Edits to a nanobody against a tautomerase family protein

The nanobody covered a largely helical surface on its target, a tautomerase family protein from Gammaproteobacteria. One helix supplied most of this surface, mixing charged side chains with small nonpolar ones, while the loop after it and neighbouring helices supplied the edges.

Target sequence: MPLYTVSTFNPIPQDKKQIIAKGITDTHCEITGAPAQFVQVLFFHGIKINKKQIAYVTGSIRSGRDASTKNKIITGFKEVIVNAIVTKQTNDSIGPERVSVVLQDVPAKWAIEGGAIMPEPGQEAEWLEKYAN

Starting nanobody: QVQLAESGGGLVQAGGSLRLSCAASGRGRLGYDMGWFRQAPGKERDFVAGINVLLGKTYYADSVKGRFTITRDNYKNTLYLQMDSLKPEDTAVYYCKGRSIDYSRATIEEVWGQGTLVTVSS

Predicted complex (target, then binder):
């Protein structure tokens, strides 16, 4: 955790998936300080979405992050996704408003990965020393 | 907000070269996409070249392809336009465009530099 799911109408080419997953991971980790290895990114396609939207992102994140932090995550994800999906650099005004991002809080105690309960935000280094071997 | 400042314009003879720079400063983060536009006297502002560092791709207007090269130094937050084999038709004010990302305000906004004049004489 976090778990981010990127949903689009058409499938995203594999090279662009890798770019988006890295961009999402880097954005999350820069803003939160969390280790990159905690970030999971999944891709779905073939769902019907709003015709004005190009992507829909849902995220399950550990509880305890404030609204300012969540806004930074949302804004950064929109920039990554718009720039990865819109490949033509023109006067087009395809902007971040065409990406929807929804975040859900999940208490760390309700997240189990690799057989261990996830640490509270900010306690990842200690947890990794205990469980990452 | 990110502020953009162009430099490197001037007078050059046809067939010559110039290198334009666009330095980013101020608060906020510079977005992944940047570009160069130009406006000749009495004309609309036209796309010249663009770079998307997220995709690792560059784009050029047909009129400059093969003669102009866009690059970005991400360490210095500086965009460059190398202009070779210049023609009188390239005479224009050249503008740098980017995005300013302000995470505190949750905004992503287009920003433009002030422009730098390039004059190509016959």
């Amino acid at each position: 955790m976090p778990l981010y799911t990127v949903s689009t109408f058409n499938p995203i080419p594999q090279d662009k998936k890798q770019i988006i997953a890295k961009g999402i991971t880097d954005t999350h980790c820069e803003i939160t300080g969390a280790p990159a290895q905690f970030v999971q990114v999944l891709f779905f396609h073939g769902i019907k979405i709003n015709k004005k939207q190009i992507a829909y992102v849902t995220g399950s994140i550990r509880s305890g992050r404030d609204a300012s932090t969540k806004n930074k995550i949302i804004t950064g994800f929109k920039e990554v996704i718009v720039n990865a999906i819109v490949t033509k650099q023109t006067n087009d005004s395809i902007g971040p408003e065409r990406v929807s991002v929804v975040l859900q809080d999940v208490p760390a105690k309700w997240a189990i990965e690799g057989g261990a309960i996830m640490p509270e935000p900010g306690q990842e280094a200690e947890w990794l020393e205990k469980y990452a071997n | 907000q990110v502020q953009l400042a162009e430099s490197g314009g001037g007078l050059v003879q046809a067939g010559g070269s110039l290198r334009l720079s666009c330095a980013a400063s101020g608060r906020g983060r510079l977005g992944y996409d940047m570009g160069w536009f130009r406006q000749a006297p009495g004309k609309e502002r036209d796309f010249v070249a663009g770079i998307n560092v997220l995709l690792g791709k560059t784009y050029y207007a047909d009129s400059v392809k093969g003669r102009f090269t866009i690059t970005r130094d991400n360490y210095k937050n500086t965009l460059y336009l190398q202009m070779d084999s210049l023609k009188p038709e390239d005479t224009a004010v050249y503008y740098c465009k980017g995005r300013s990302i302000d995470y505190s305000r949750a905004t992503i906004e287009e920003v433009w530099g002030q422009g730098t004049l390039v004059t190509v004489s016959s």

All structures were computed, and every effect reported here came from scoring a predicted interface, with nothing measured. Residues are numbered sequentially along each chain, without an antibody numbering scheme. Every edit was to the binder, and each mutant was compared with the incumbent, the best design up to that point.

The first mutant, G28R in CDR1, ranked worse. The glycine had made no lasting target contact, and with arginine there the complex could not be modelled with confidence. Lost loop flexibility was a possibility, but the contacts offered no explanation.

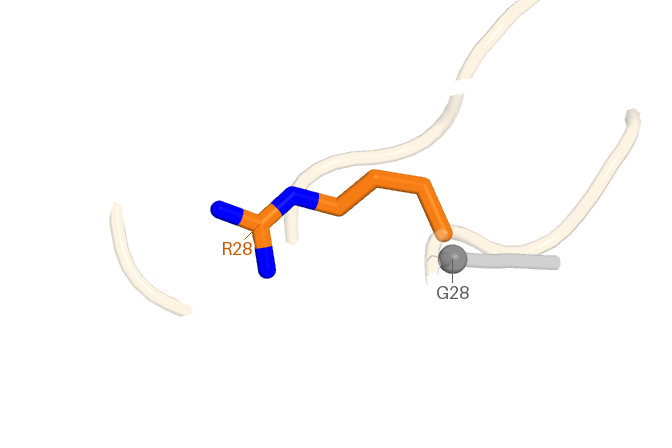
G28R, with no target residue near enough to draw; close-ups show the old side chain in gray, the new in orange and target residues in blue. The close-ups each come from a single predicted structure, whose polar contacts are dashed; the description keeps to bonds found in a majority of the models.

R29K in CDR1 with I108R in CDR3 was expected to reduce affinity sharply. Binder R29 had formed a salt bridge with target E30, and I108 had rested against target T75, E79 and P96. The mutant had no reliable placement. Lysine has a smaller charged group than arginine, and I108R put a charge into a nonpolar contact, so either could have been responsible.

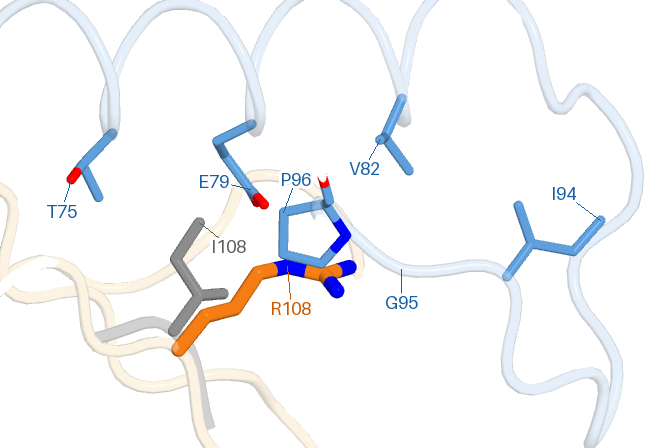
I108R overlaid on the earlier pose, near target T75, E79 and P96.

The CDR1 combination Y32R, D33K and M34V was predicted to be harmful. Binder Y32 had lain across target E79, V80 and N83, with a backbone hydrogen bond to E79. Binder D33 had sat near the like charge of E79, and M34 had no regular contact. Losing the aromatic ring may have outweighed any relief of repulsion, though the uncertain model could not show this.

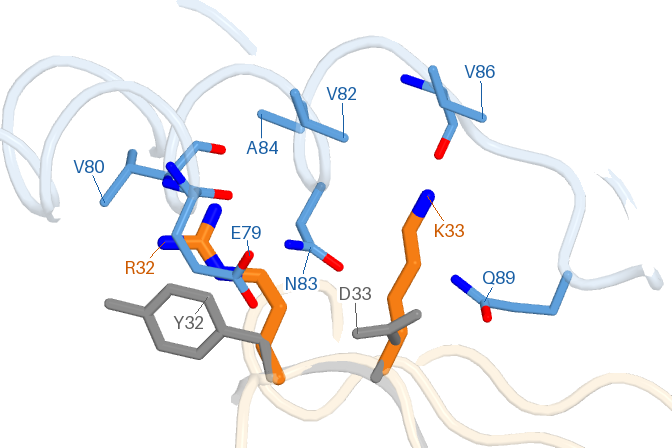
Y32R and D33K overlaid on the earlier pose, near target E79, V80 and N83.

D33R alone ranked about level with the incumbent. In place of an acid near target E79, the arginine touched and hydrogen bonded to target N83 and also bonded to the backbone of V86. These plausible contacts brought no net gain, and the starting design stayed.

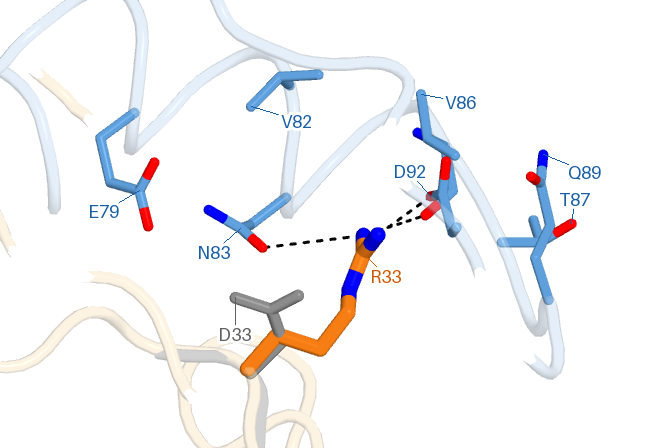
D33R with target E79, N83 and V86.

For Y32H, D33K and V53W together, the predicted effect was strongly negative. The edits shrank the ring lying on the target helix, reversed the charge at binder position 33, and added bulk at a CDR2 position without steady contact. No dependable pose emerged to separate their effects.

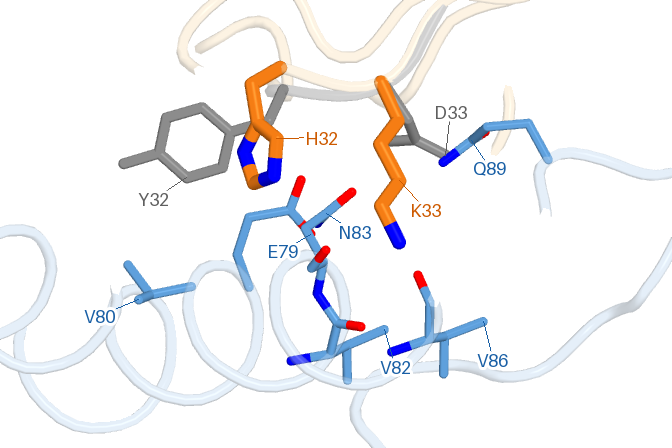
Y32H and D33K overlaid on the earlier pose, near target E79, V80 and N83.

Pairing D33T with N52S gave what was expected to be a much weaker binder. Threonine removed the charge near target E79, but N52 in CDR2 had hydrogen bonded to the backbone of target N83, which the shorter serine might not reach. The mutant's placement was uncertain.

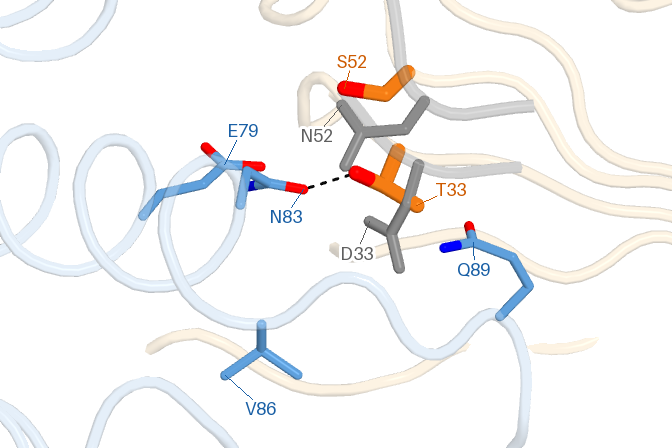
D33T and N52S with target E79, N83, V86 and Q89.

L55F in CDR2 ranked far worse. The leucine had fitted against target A84 and T87, whereas phenylalanine left no trustworthy model of the complex. A large, rigid ring probably suited this spot poorly.

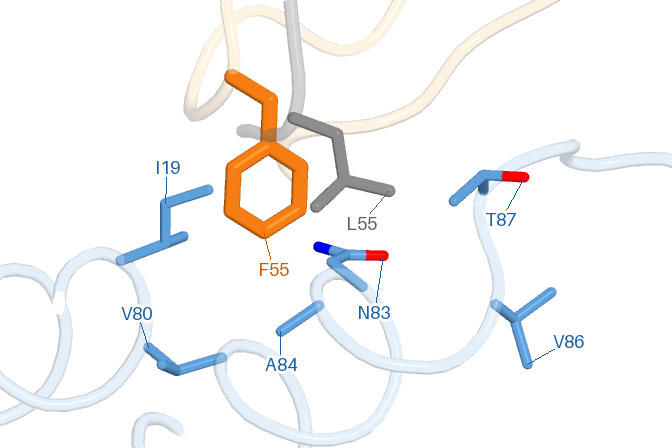
L55F with target I19, A84 and T87.

G28R, L55I and K57V together were expected to enhance affinity, and this mutant became the incumbent. Binder positions 28 and 57 had no stable target contact before or after. I55 kept the contact with target T87 and met the nonpolar I19 instead of A84. Elsewhere, binder D33 touched target Q89, and binder Y59 gained a hydrogen bond to the Q89 backbone and contact with T90, while the salt bridge from binder R99 to target E79 disappeared. This mutant could not assign credit, but it showed that G28R, unfavorable alone, could be carried in combination.

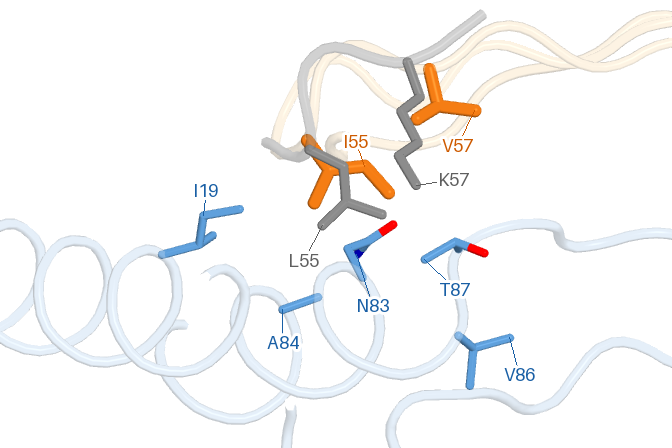
L55I and K57V with target I19, A84 and T87.

D33L was predicted to be very harmful. The aspartate had been touching target Q89, and leucine left the binding geometry unresolved. A purely nonpolar side chain was perhaps a poor match for these polar surroundings.

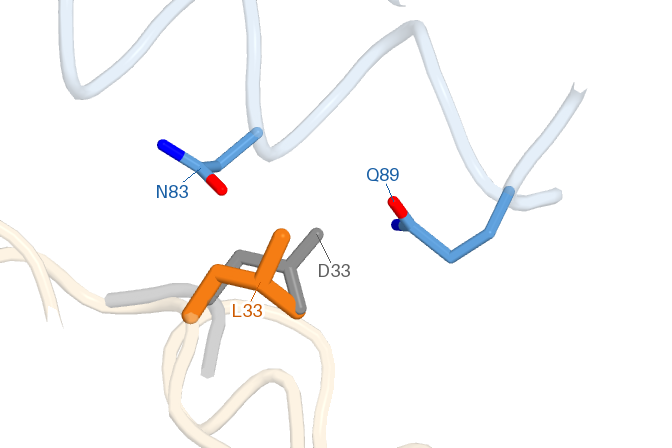
D33L with target N83 and Q89.

A106G in CDR3 ranked better and was carried forward. The alanine had leaned on target N71, while the glycine only grazed target T75. Reduced contact did not explain the gain, although glycine may have let the loop settle more easily.

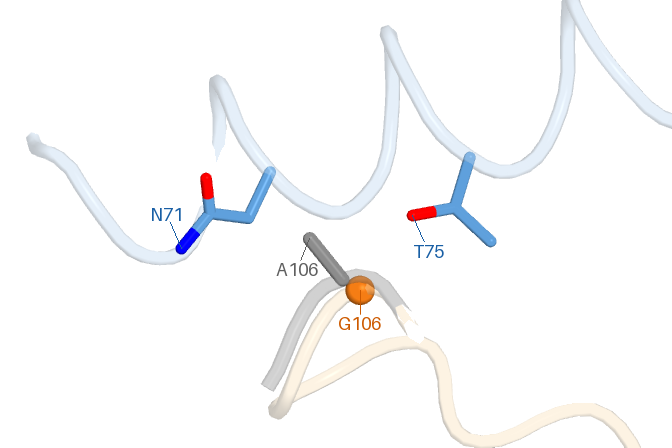
A106G with target N71 and T75.

The predicted effect of D33R with I108G was positive, and both edits entered the incumbent. Binder R33 traded the contact with target Q89 for hydrogen bonds to N83 and the backbones of V86 and K88, a good use of arginine's reach and multiple donors. G108 gave up the isoleucine's contacts with target T75, E79 and P96.

Other contacts shifted too. Binder F47 met target Q89, binder Y103 gained a backbone hydrogen bond to target T75, and binder Y59 moved its hydrogen bond from the backbone of target Q89 to that of T87. Binder Y32 lost its backbone bond to target E79, and binder I55 left target T87. D33R had made little difference in the starting design, so the gain could have come from I108G, the pairing or the changed background.

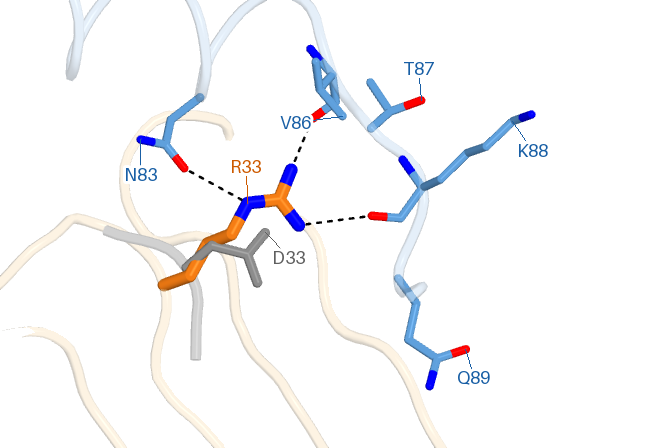
D33R with target N83, V86 and K88.

R33Y with K97R in CDR3 was expected to reduce affinity greatly. Binder K97 had only brushed target D92, whereas R33 had bonded to target N83, V86 and K88. Tyrosine was unlikely to reproduce that network, but the mutant could not be placed reliably and neither edit was isolated.

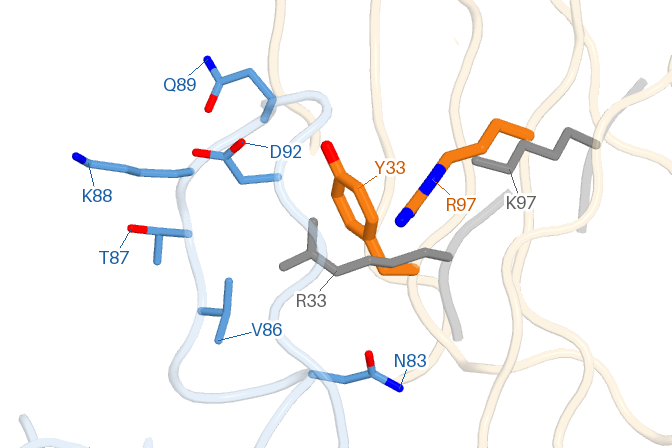
R33Y and K97R with target N83, V86, K88 and D92.

The reversion I55L ranked worse. Isoleucine had touched target I19 and A84, and leucine kept only A84. This single edit supported isoleucine at that position, probably because its branching suited the approach to I19.

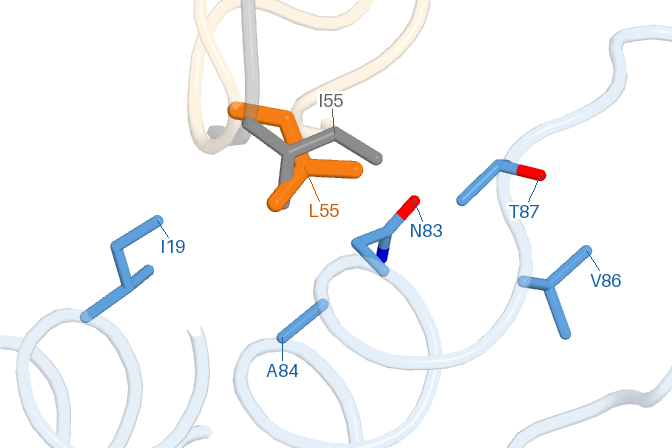
I55L with target I19 and A84.

The mutant carrying R29Y, R33S and N52F was expected to be a far weaker binder. It replaced the side chains that formed the salt bridge to target E30 and hydrogen bonds to target N83, V86 and K88. Their combined loss plausibly explained why no convincing pose was found.

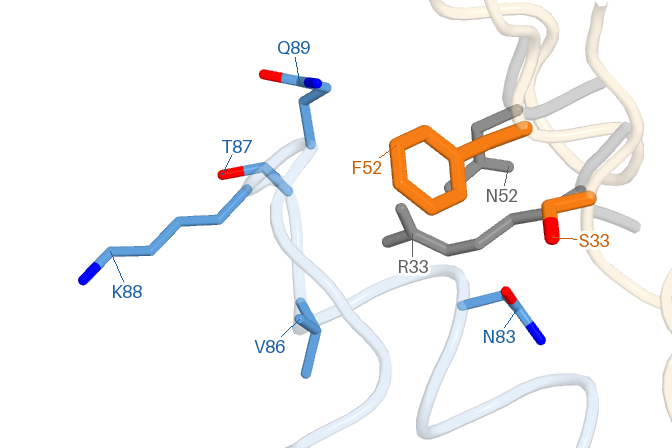
R33S and N52F overlaid on the earlier pose, near target N83, V86 and K88.

R29F and G31K in CDR1, with S104N in CDR3, ranked far worse. Binder position 29 lost its salt bridge to target E30, and position 31 lost a faint contact with target E79. Binder S104 had skimmed target S68, N71 and K72, and the asparagine hydrogen bonded to K72. Binder R99 gained contact with target E79, while binder Y103 lost its backbone bond to target T75. The new contacts evidently did not compensate, and the missing salt bridge was a likely but unisolated cause.

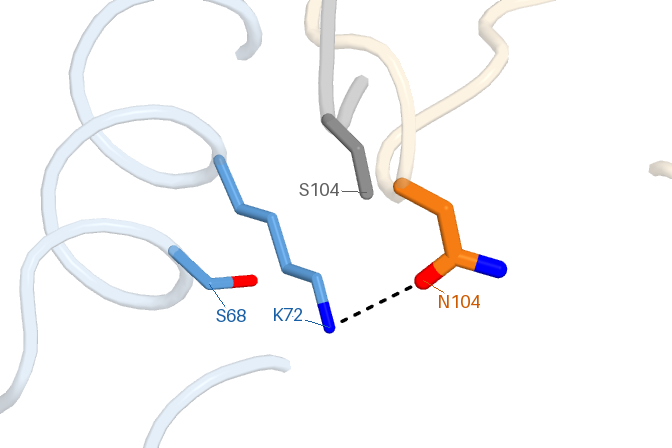
S104N with target S68 and K72.

For Y32V with R99I in CDR3, the predicted effect was strongly negative. Binder Y32 had covered target E79, V80 and N83, and binder R99 was by then paired with E79 again. Two shorter aliphatic side chains could presumably supply neither that coverage nor the charge, and the resulting pose was doubtful.

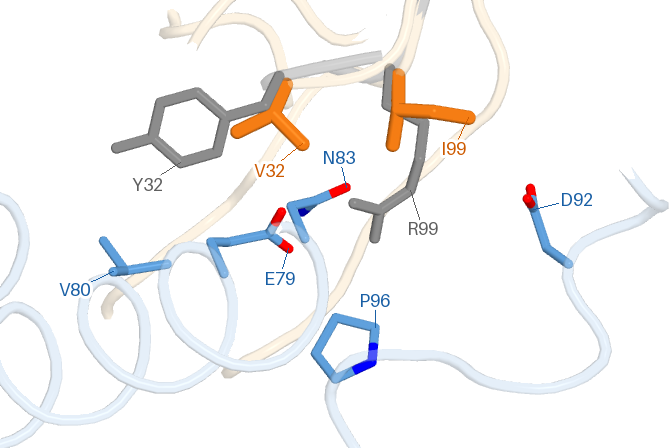
Y32V and R99I overlaid on the earlier pose, near target E79, V80 and N83.

The best design overall carried G28R, D33R, L55I, K57V, A106G and I108G. It ranked far better than the start, and its interface was predicted with confidence.

Final nanobody: QVQLAESGGGLVQAGGSLRLSCAASGRRRLGYRMGWFRQAPGKERDFVAGINVLIGVTYYADSVKGRFTITRDNYKNTLYLQMDSLKPEDTAVYYCKGRSIDYSRGTGEEVWGQGTLVTVSS

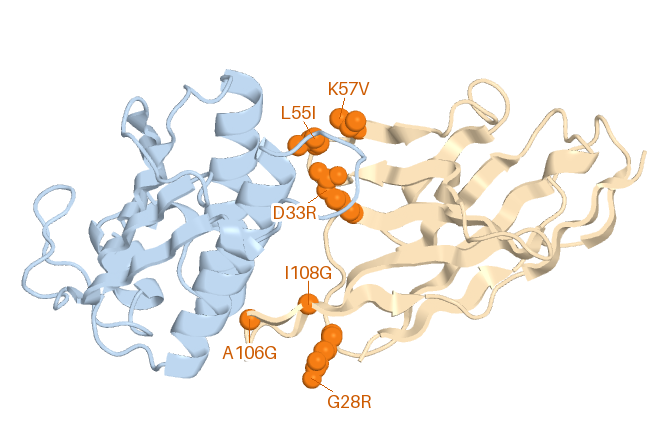
The final complex, with the target pale blue, the binder pale orange and side chains that differ from the start as orange spheres.

The predictions favored a binder that met target E30 and E79 with arginines at positions 29 and 99, and laid Y32 across target E79, V80 and N83. Hydrogen bond donors at binder R33, N52 and Y59 engaged target N83 and the exposed backbone beyond it. Aliphatic side chains at binder 54 and 55 covered target I19 and A84, with isoleucine preferred at 55. Binder F47, I101 and Y103 added contact with target Q89, E79 and the K72 to G76 stretch, respectively, though these three and L54 and Y59 were never edited. Glycine was favored at binder 106 and accommodated at 108.

The predictions argued against phenylalanine at binder 55 and leucine at 33. They also disfavored every mutant that replaced binder R29, Y32, N52 or R99, although those edits always came in combination, so the importance of each remained an inference.